Client: Which surface of the target does the binder cover?

Consultant: A largely hydrophobic helical patch, with the polar loops beside it, on a DUF982 domain-containing protein from Mesorhizobium. Every structure and outcome here is predicted, not measured.

Client: The binder is an antibody Fv, numbered sequentially along each chain. We'll mark its residues heavy or light; unmarked residues are the target's.

Target: MMEAVFPSRTYLSSDDLDMLTRIFADHCQAFRIPAGPEQDDVARLIMVLFISGTDDADDIRAALTASRPVH

Starting binder: VH: EVQLVESGGGLVQPGGSLRLSCAASGFTSDKRAMHWVRQAPGKGLEWVASINPRRGFTYYADSVKGRFTISADTSKNTAYLQMNSLRAEDTAVYYCARESDNIDLAGALLYWGQGTLVTVSS VL: DIQMTQSPSSLSASVGDRVTITCRASQSVSNYLAWYQQKPGKAPKLLIYSASKLQSGVPSRFSGSRSGTDFTLTISSLQPEDFATYYCQQMTLYYGLIVTFGQGTKVEIK

The predicted pose of the binder on its target:
């Protein structure tokens, strides 16, 4: 049983940040996503996935691709 | 068979405390966040709190910050909601909810328990 | 802070009608928007995920779409079992994880 106080905010290691940043850059480049609101949406999707328990890089990349509109 | 079962609801006086439990079974992973969502009588759905059980990330609605504490015991696949300093406006059915293990459904709450009623009344 | 403004609050419709329900986000949000159906005394049931994708076992008369911050649930031909309350839900990031529900739309028989 864990008795430690859980943080009220997400805390990321430098390794976590490096992984998430690479996923973001690779996805935006692969799909030619323009800077601005669309890239902001990608960043939010990545963070929601990570903090909700999808923290394997390949799974995050697959979820991002699956969430794109068809066509 | 996937199942979420809430327990611990009841009648309590204002200023009192209750602890709710959400027992999860049948899931293939224990990584997914668990959520508490409440519904006051005749009202809409209101998110209360979330926990990532493995990483320990916790998040709260502004209406409950400082009064409610969410926690998890991964060895029991159970999430808890400790509710302190209860108010009449906390009266609601409390649901626990969880995402699917299928990453295609990320961001959606596929699984819900039956709900447990908390009544805060003098 | 993210608000989901759902409209209308209620509507009356006949079997066979086309029904449209809208949620508008107060600012830019993720594509993680879901639609739920809830009947009295029951937990919500997932209909649509990722704005436009139909959950398994949900009839094809239900569809979802997105235009910017506007999200729409459509029932192409209302059936007797569709009289219920409908909620949109956004999961996004704003100083941490935020899960936000619209206030609901009650669909009643005319």
């Amino acid at each position: 049983m864990m008795e430690a106080v859980f943080p009220s905010r997400t805390y990321l290691s430098s390794d976590d940040l490096d992984m998430l940043t690479r996923i973001f850059a690779d996805h935006c480049q692969a799909f030619r996503i323009p800077a601005g609101p669309e890239q902001d949406d990608v960043a939010r999707l990545i963070m929601v996935l990570f903090i909700s328990g999808t923290d394997d890089a390949d799974d995050i990349r697959a979820a991002l691709t699956a969430s794109r509109p068809v066509h | 068979e996937v199942q979420l079962v809430e327990s611990g609801g009841g009648l309590v006086q204002p200023g009192g405390s209750l602890r709710l439990s959400c027992a999860a079974s049948g899931f293939t992973s224990d990584k997914r966040a668990m959520h508490w969502v409440r519904q006051a009588p005749g009202k809409g759905l209101e998110w209360v709190a979330s926990i990532n059980p493995r990483r320990g990330f916790t998040y709260y609605a502004d209406s409950v910050k400082g009064r409610f504490t969410i926690s998890a015991d991964t060895s029991k696949n159970t999430a808890y909601l400790q509710m302190n300093s209860l108010r009449a406006e906390d009266t609601a059915v409390y649901y626990c909810a969880r995402e699917s293990d299928n990453i295609d459904l990320a961001g959606a709450l596929l699984y819900w328990g039956q709900g447990t009623l908390v009544t805060v009344s003098s | 802070d993210i608000q989901m403004t759902q409209s209308p609050s209620s509507l009356s419709a006949s079997v066979g009608d086309r029904v449209t329900i809208t949620c508008r986000a107060s600012q830019s949000v993720s594509n993680y928007l879901a639609w739920y159906q809830q009947k009295p005394g029951k937990a919500p049931k997932l209909l649509i995920y990722s704005a436009s994708k139909l959950q398994s076992g949900v009839p094809s008369r239900f569809s979802g779409s997105r235009s910017g911050t506007d999200f729409t649930l459509t029932i192409s031909s209302l059936q007797p079992e569709d009289f219920a309350t409908y909620y949109c839900q956004q999961m996004t990031l704003y100083y941490g994880l935020i899960v936000t529900f619209g206030q609901g739309t009650k669909v009643e028989i005319k």

Each step changes the parent, the best design so far. If we introduce light T92I, should we expect improvement?

Consultant: No, expect a decline. Light Thr92 in CDR-L3 only grazes Arg44 and Val48. Isoleucine finds no steady contact, and light Ser30 loses Leu45, so the added hydrophobicity seems to buy nothing.

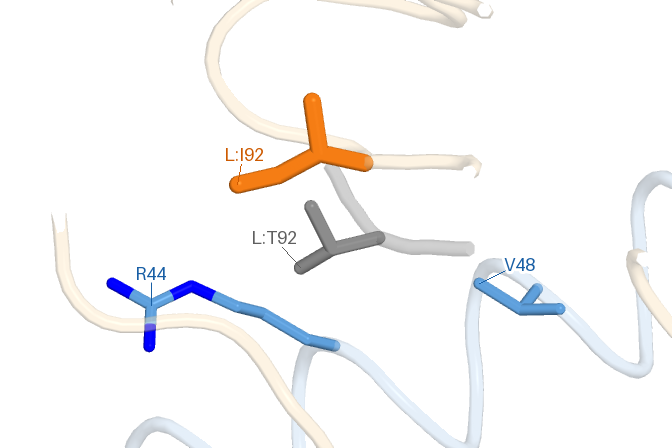
Light T92I with target Arg44 and Val48; close-ups show the old side chain gray, the new orange and the target blue. These views use one predicted model apiece and draw its polar contacts as dashes; only those that persist from model to model count as bonds in the text.

Client: Does heavy Y59E disrupt association?

Consultant: Yes, it is predicted to weaken. Heavy Tyr59 in CDR-H2 hydrogen-bonds to Thr10 and packs against Ile51. Glutamate does neither, probably being too short and polar to replace the ring.

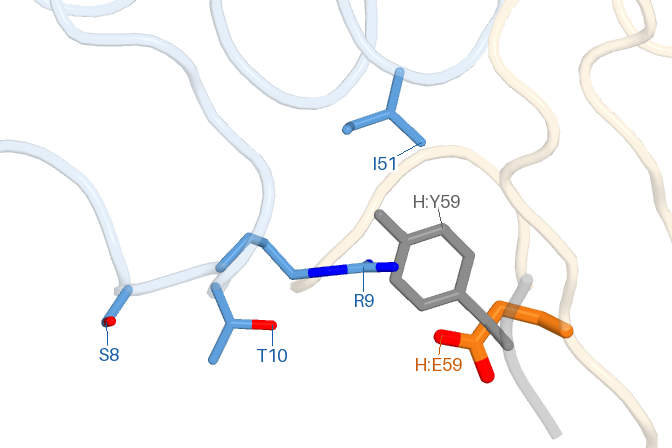
Heavy Y59E with target Ser8, Arg9, Thr10 and Ile51.

Client: Is heavy R55E expected to increase affinity?

Consultant: No, a large decrease is expected. Heavy Arg55 in CDR-H2 forms salt bridges with Asp16 and Asp55 and rests on Phe50. The variant has no reliable modelled placement, plausibly because both aspartates repel glutamate.

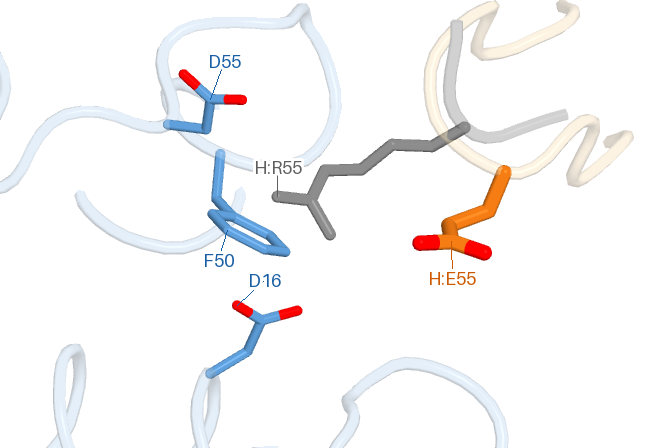
Heavy R55E with target Asp16, Phe50 and Asp55.

Client: Might heavy P53A with light L93Y bind more poorly?

Consultant: No, it is predicted to bind better, and becomes the parent. Light Leu93 in CDR-L3 touches Met47; the larger tyrosine also reaches Ile51. Heavy position 53 in CDR-H2 has no steady contact either way. Wider hydrophobic coverage may help, but neither change is tested alone.

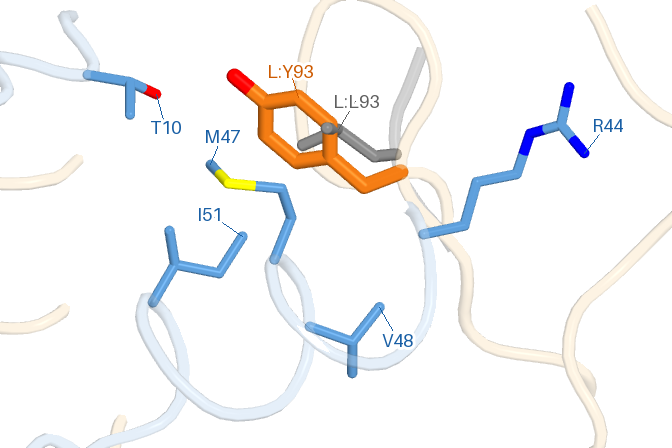
Light L93Y with target Thr10, Arg44, Met47, Val48 and Ile51.

Client: How would heavy R32K with light Y95D fare against the parent?

Consultant: Likely better, so both carry forward. In CDR-H1, heavy Lys32 keeps arginine's hydrogen bond to Thr54 and adds packing on Gly53. In CDR-L3, light Tyr95 has no steady contact, whereas aspartate forms a salt bridge with Arg9. Either change could contribute.

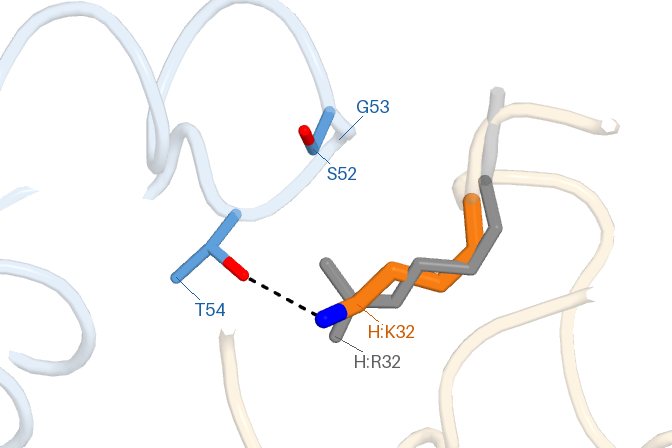
Heavy R32K with target Ser52, Gly53 and Thr54.

Client: Tell me whether heavy N52G improves affinity.

Consultant: No, predicted affinity drops. Heavy Asn52 in CDR-H2 hydrogen-bonds to the backbone of Ile51. Glycine has no side chain to do that, and a new salt bridge from heavy Arg54 to Asp55 apparently cannot compensate.

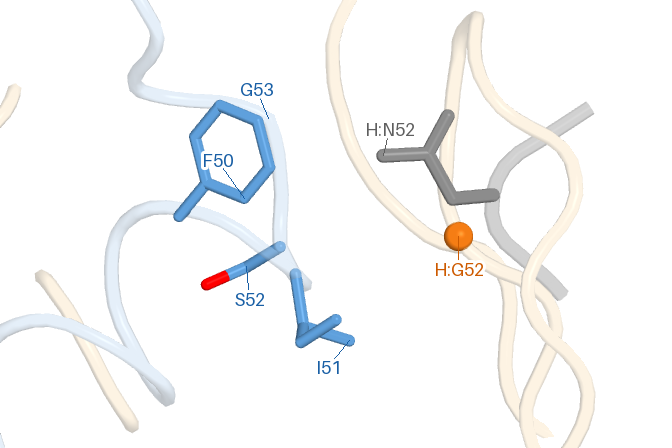
Heavy N52G with target Phe50, Ile51, Ser52 and Gly53.

Client: Should we expect improvement from heavy N52W?

Consultant: No, expect a steep decline. Tryptophan packs against Phe50, Ile51, Gly53 and Asp55, but the backbone hydrogen bond disappears, and heavy Phe57 loses Thr10, Phe50 and Ile51. Both replacements sacrifice that bond; this one also seems to crowd its neighbor.

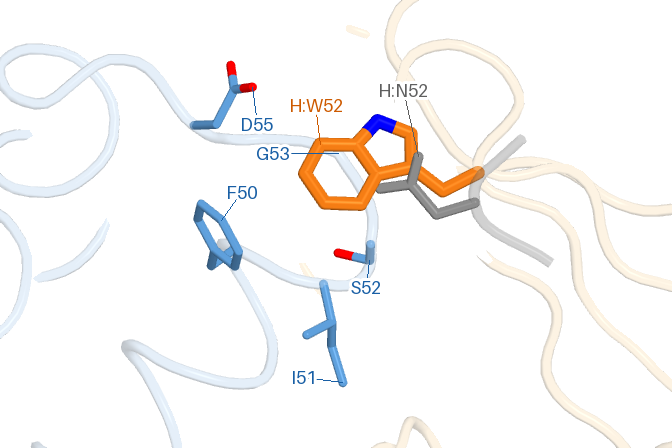
Heavy N52W with target Phe50, Ile51, Ser52, Gly53 and Asp55.

Client: Does light N31D disrupt association?

Consultant: No, predicted association is about the same, so the parent stays. Light Asn31 in CDR-L1 hydrogen-bonds to the backbone of Ser67, while aspartate only brushes Leu45, Ser67 and Pro69. That bond appears dispensable.

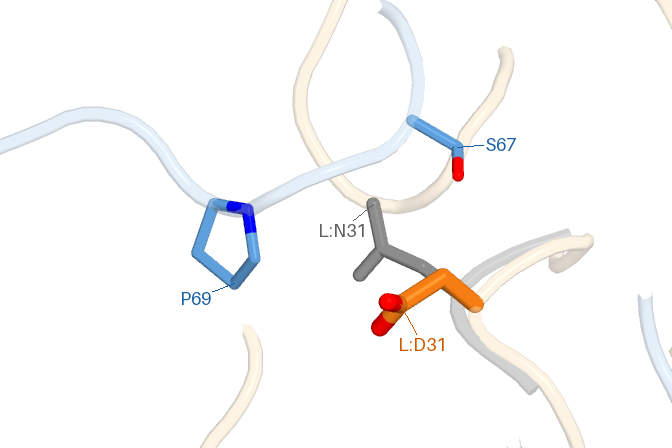
Light N31D with target Ser67 and Pro69.

Client: Is heavy G107L expected to increase affinity?

Consultant: Yes, an increase is expected, making this the parent. Heavy Gly107 in CDR-H3 has no steady contact. Leucine packs against Val48 and Leu49, probably filling vacant space over the hydrophobic helix. Light Tyr32 also gains a hydrogen bond to the backbone of Ala63.

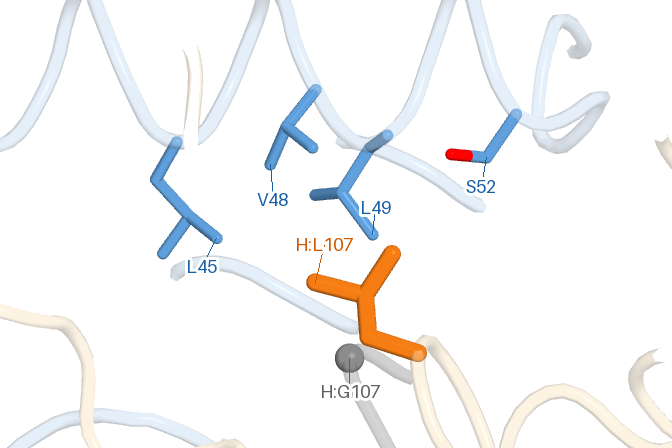
Heavy G107L with target Leu45, Val48, Leu49 and Ser52.

Client: Might heavy I103H bind more poorly?

Consultant: No, predicted binding is similar, and isoleucine stays. Heavy Ile103 in CDR-H3 packs on Thr54 and Ala63. Histidine keeps Thr54 and swaps Ala63 for packing and a hydrogen bond with Asp59, seemingly an even trade.

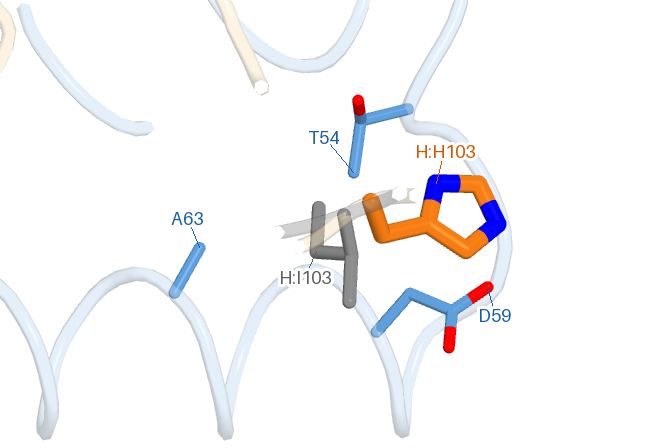
Heavy I103H with target Thr54, Asp59 and Ala63.

Client: How would heavy R55K fare?

Consultant: Likely on par with the parent, which we keep. Lysine retains arginine's contacts with Asp16 and Phe50 but loses Asp55. Set beside the glutamate result, this suggests that positive charge matters more than the second salt bridge.

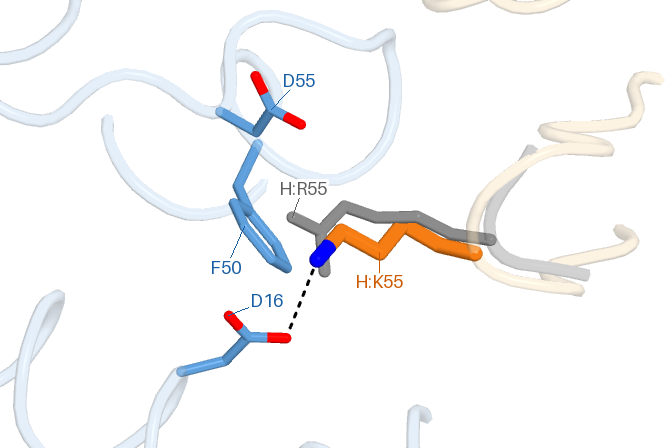
Heavy R55K with target Asp16, Phe50 and Asp55.

Client: Does heavy F57Y with light Y94T improve affinity?

Consultant: No, predicted affinity holds steady, and neither is kept. In CDR-H2, heavy Tyr57 preserves phenylalanine's packing on Thr10, Phe50 and Ile51, adding a hydrogen bond to the backbone of Tyr11. In CDR-L3, light Thr94 gives up tyrosine's packing on Arg44. A gain and a loss may cancel.

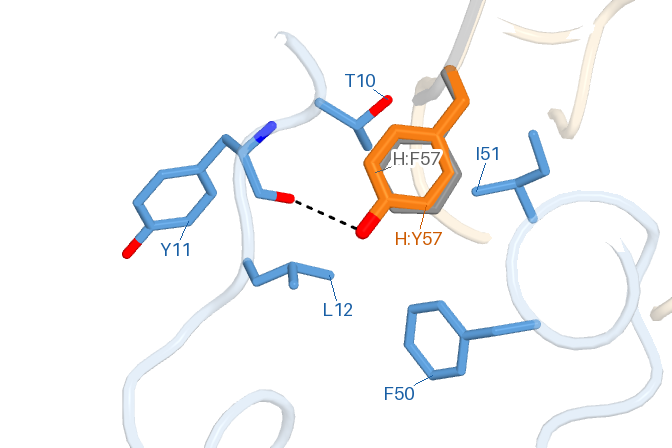
Heavy F57Y with target Thr10, Tyr11, Leu12, Phe50 and Ile51.

Client: If we introduce heavy K31S, should the binder improve?

Consultant: No, expect no meaningful change; lysine stays. Heavy Lys31 in CDR-H1 pairs with Asp55 in the starting design, but in this parent it merely skims Ser52, Gly53 and Asp59. Serine skims the first two, so little seems at stake.

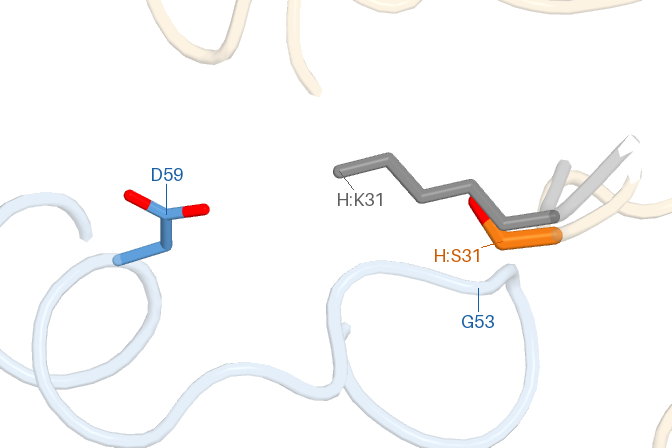
Heavy K31S with target Gly53 and Asp59.

Client: Does heavy F57Q with heavy L107R disrupt association?

Consultant: Yes, severely, in the prediction. The variant has no trustworthy placement from which to read contacts. Glutamine removes the ring covering Phe50 and Ile51, while arginine brings charge where leucine meets Val48 and Leu49. Either could spoil the hydrophobic packing.

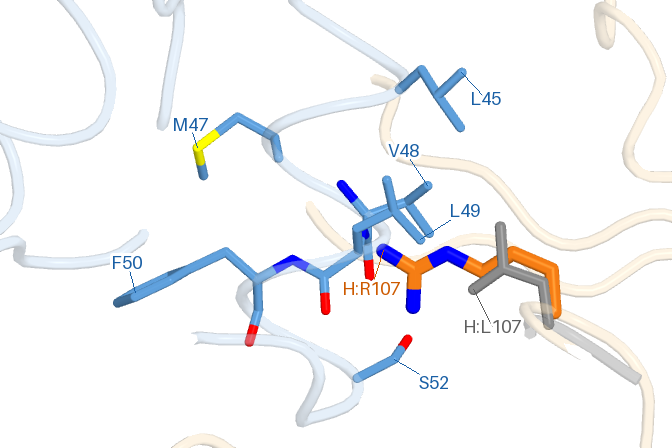
Heavy L107R, laid onto the parent's pose, with target Leu45, Met47, Val48, Leu49, Phe50 and Ser52.

Client: Is heavy L107A with light D95E expected to increase affinity?

Consultant: No, a decrease is expected. Light Glu95 keeps aspartate's salt bridge with Arg9, but heavy Ala107 loses Leu49 and scarcely reaches Val48, and heavy Ile103 loses its packing. The smaller side chain is the likelier cause, consistent with leucine outperforming glycine, though this step doesn't isolate it.

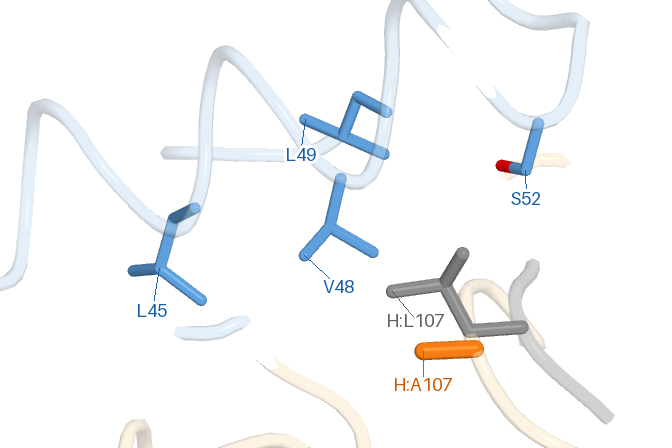
Heavy L107A with target Leu45, Val48, Leu49 and Ser52.

Client: Might light Y93F with light Y94H bind more poorly?

Consultant: No, predicted binding is similar, so the parent stands. Light Tyr93 here hydrogen-bonds to Ser8 and Thr10. Phenylalanine loses those bonds but still covers Met47, Val48 and Ile51, and light His94 packs on Arg44 as tyrosine does. Ring packing appears to count for more than the hydroxyl.

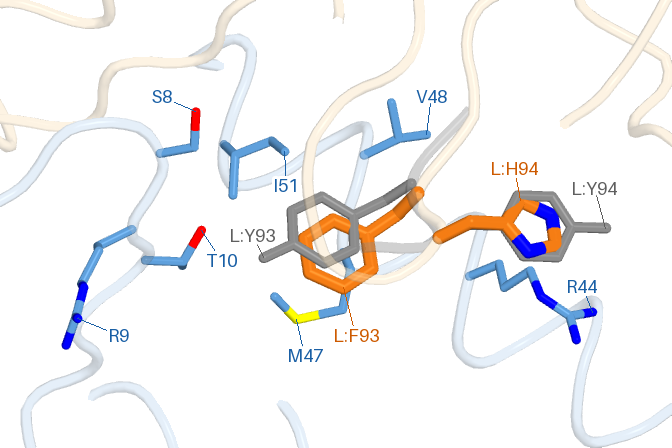
Light Y93F and light Y94H with target Ser8, Arg9, Thr10, Arg44, Met47, Val48 and Ile51.

Client: Which design is best overall?

Consultant: The one carrying heavy R32K, P53A and G107L with light L93Y and Y95D. It is predicted to bind far better than the start, with a confidently modelled interface.

Final binder: VH: EVQLVESGGGLVQPGGSLRLSCAASGFTSDKKAMHWVRQAPGKGLEWVASINARRGFTYYADSVKGRFTISADTSKNTAYLQMNSLRAEDTAVYYCARESDNIDLALALLYWGQGTLVTVSS VL: DIQMTQSPSSLSASVGDRVTITCRASQSVSNYLAWYQQKPGKAPKLLIYSASKLQSGVPSRFSGSRSGTDFTLTISSLQPEDFATYYCQQMTYYDGLIVTFGQGTKVEIK

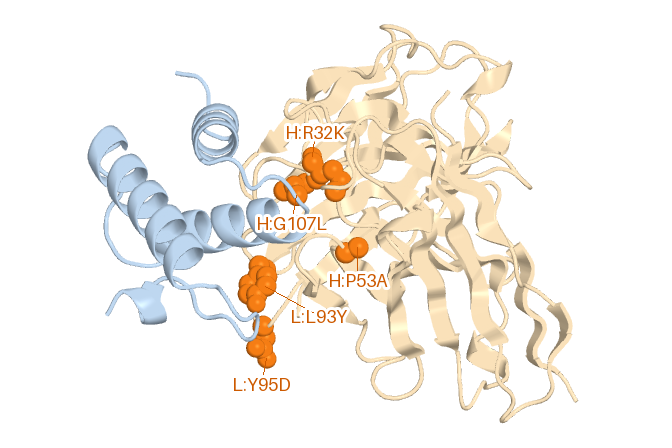
The final complex, target pale blue and binder pale orange, with side chains that differ from the start as orange spheres.

Client: What does this target want from a binder?

Consultant: The predictions favor hydrophobic cover from Met47 to Ile51: leucine at heavy 107 and aromatic rings at heavy 57, heavy 59 and light 93. Around that, they favor asparagine at heavy 52 for the Ile51 backbone, a positive charge at heavy 55 for Asp16, and possibly an acid at light 95 for Arg9. Heavy 31, heavy 103, light 31 and light 94 look more forgiving.

They disfavor acids at heavy 55 or 59, glycine or tryptophan at heavy 52, isoleucine at light 92 and, judging from paired changes, small or charged side chains at heavy 107.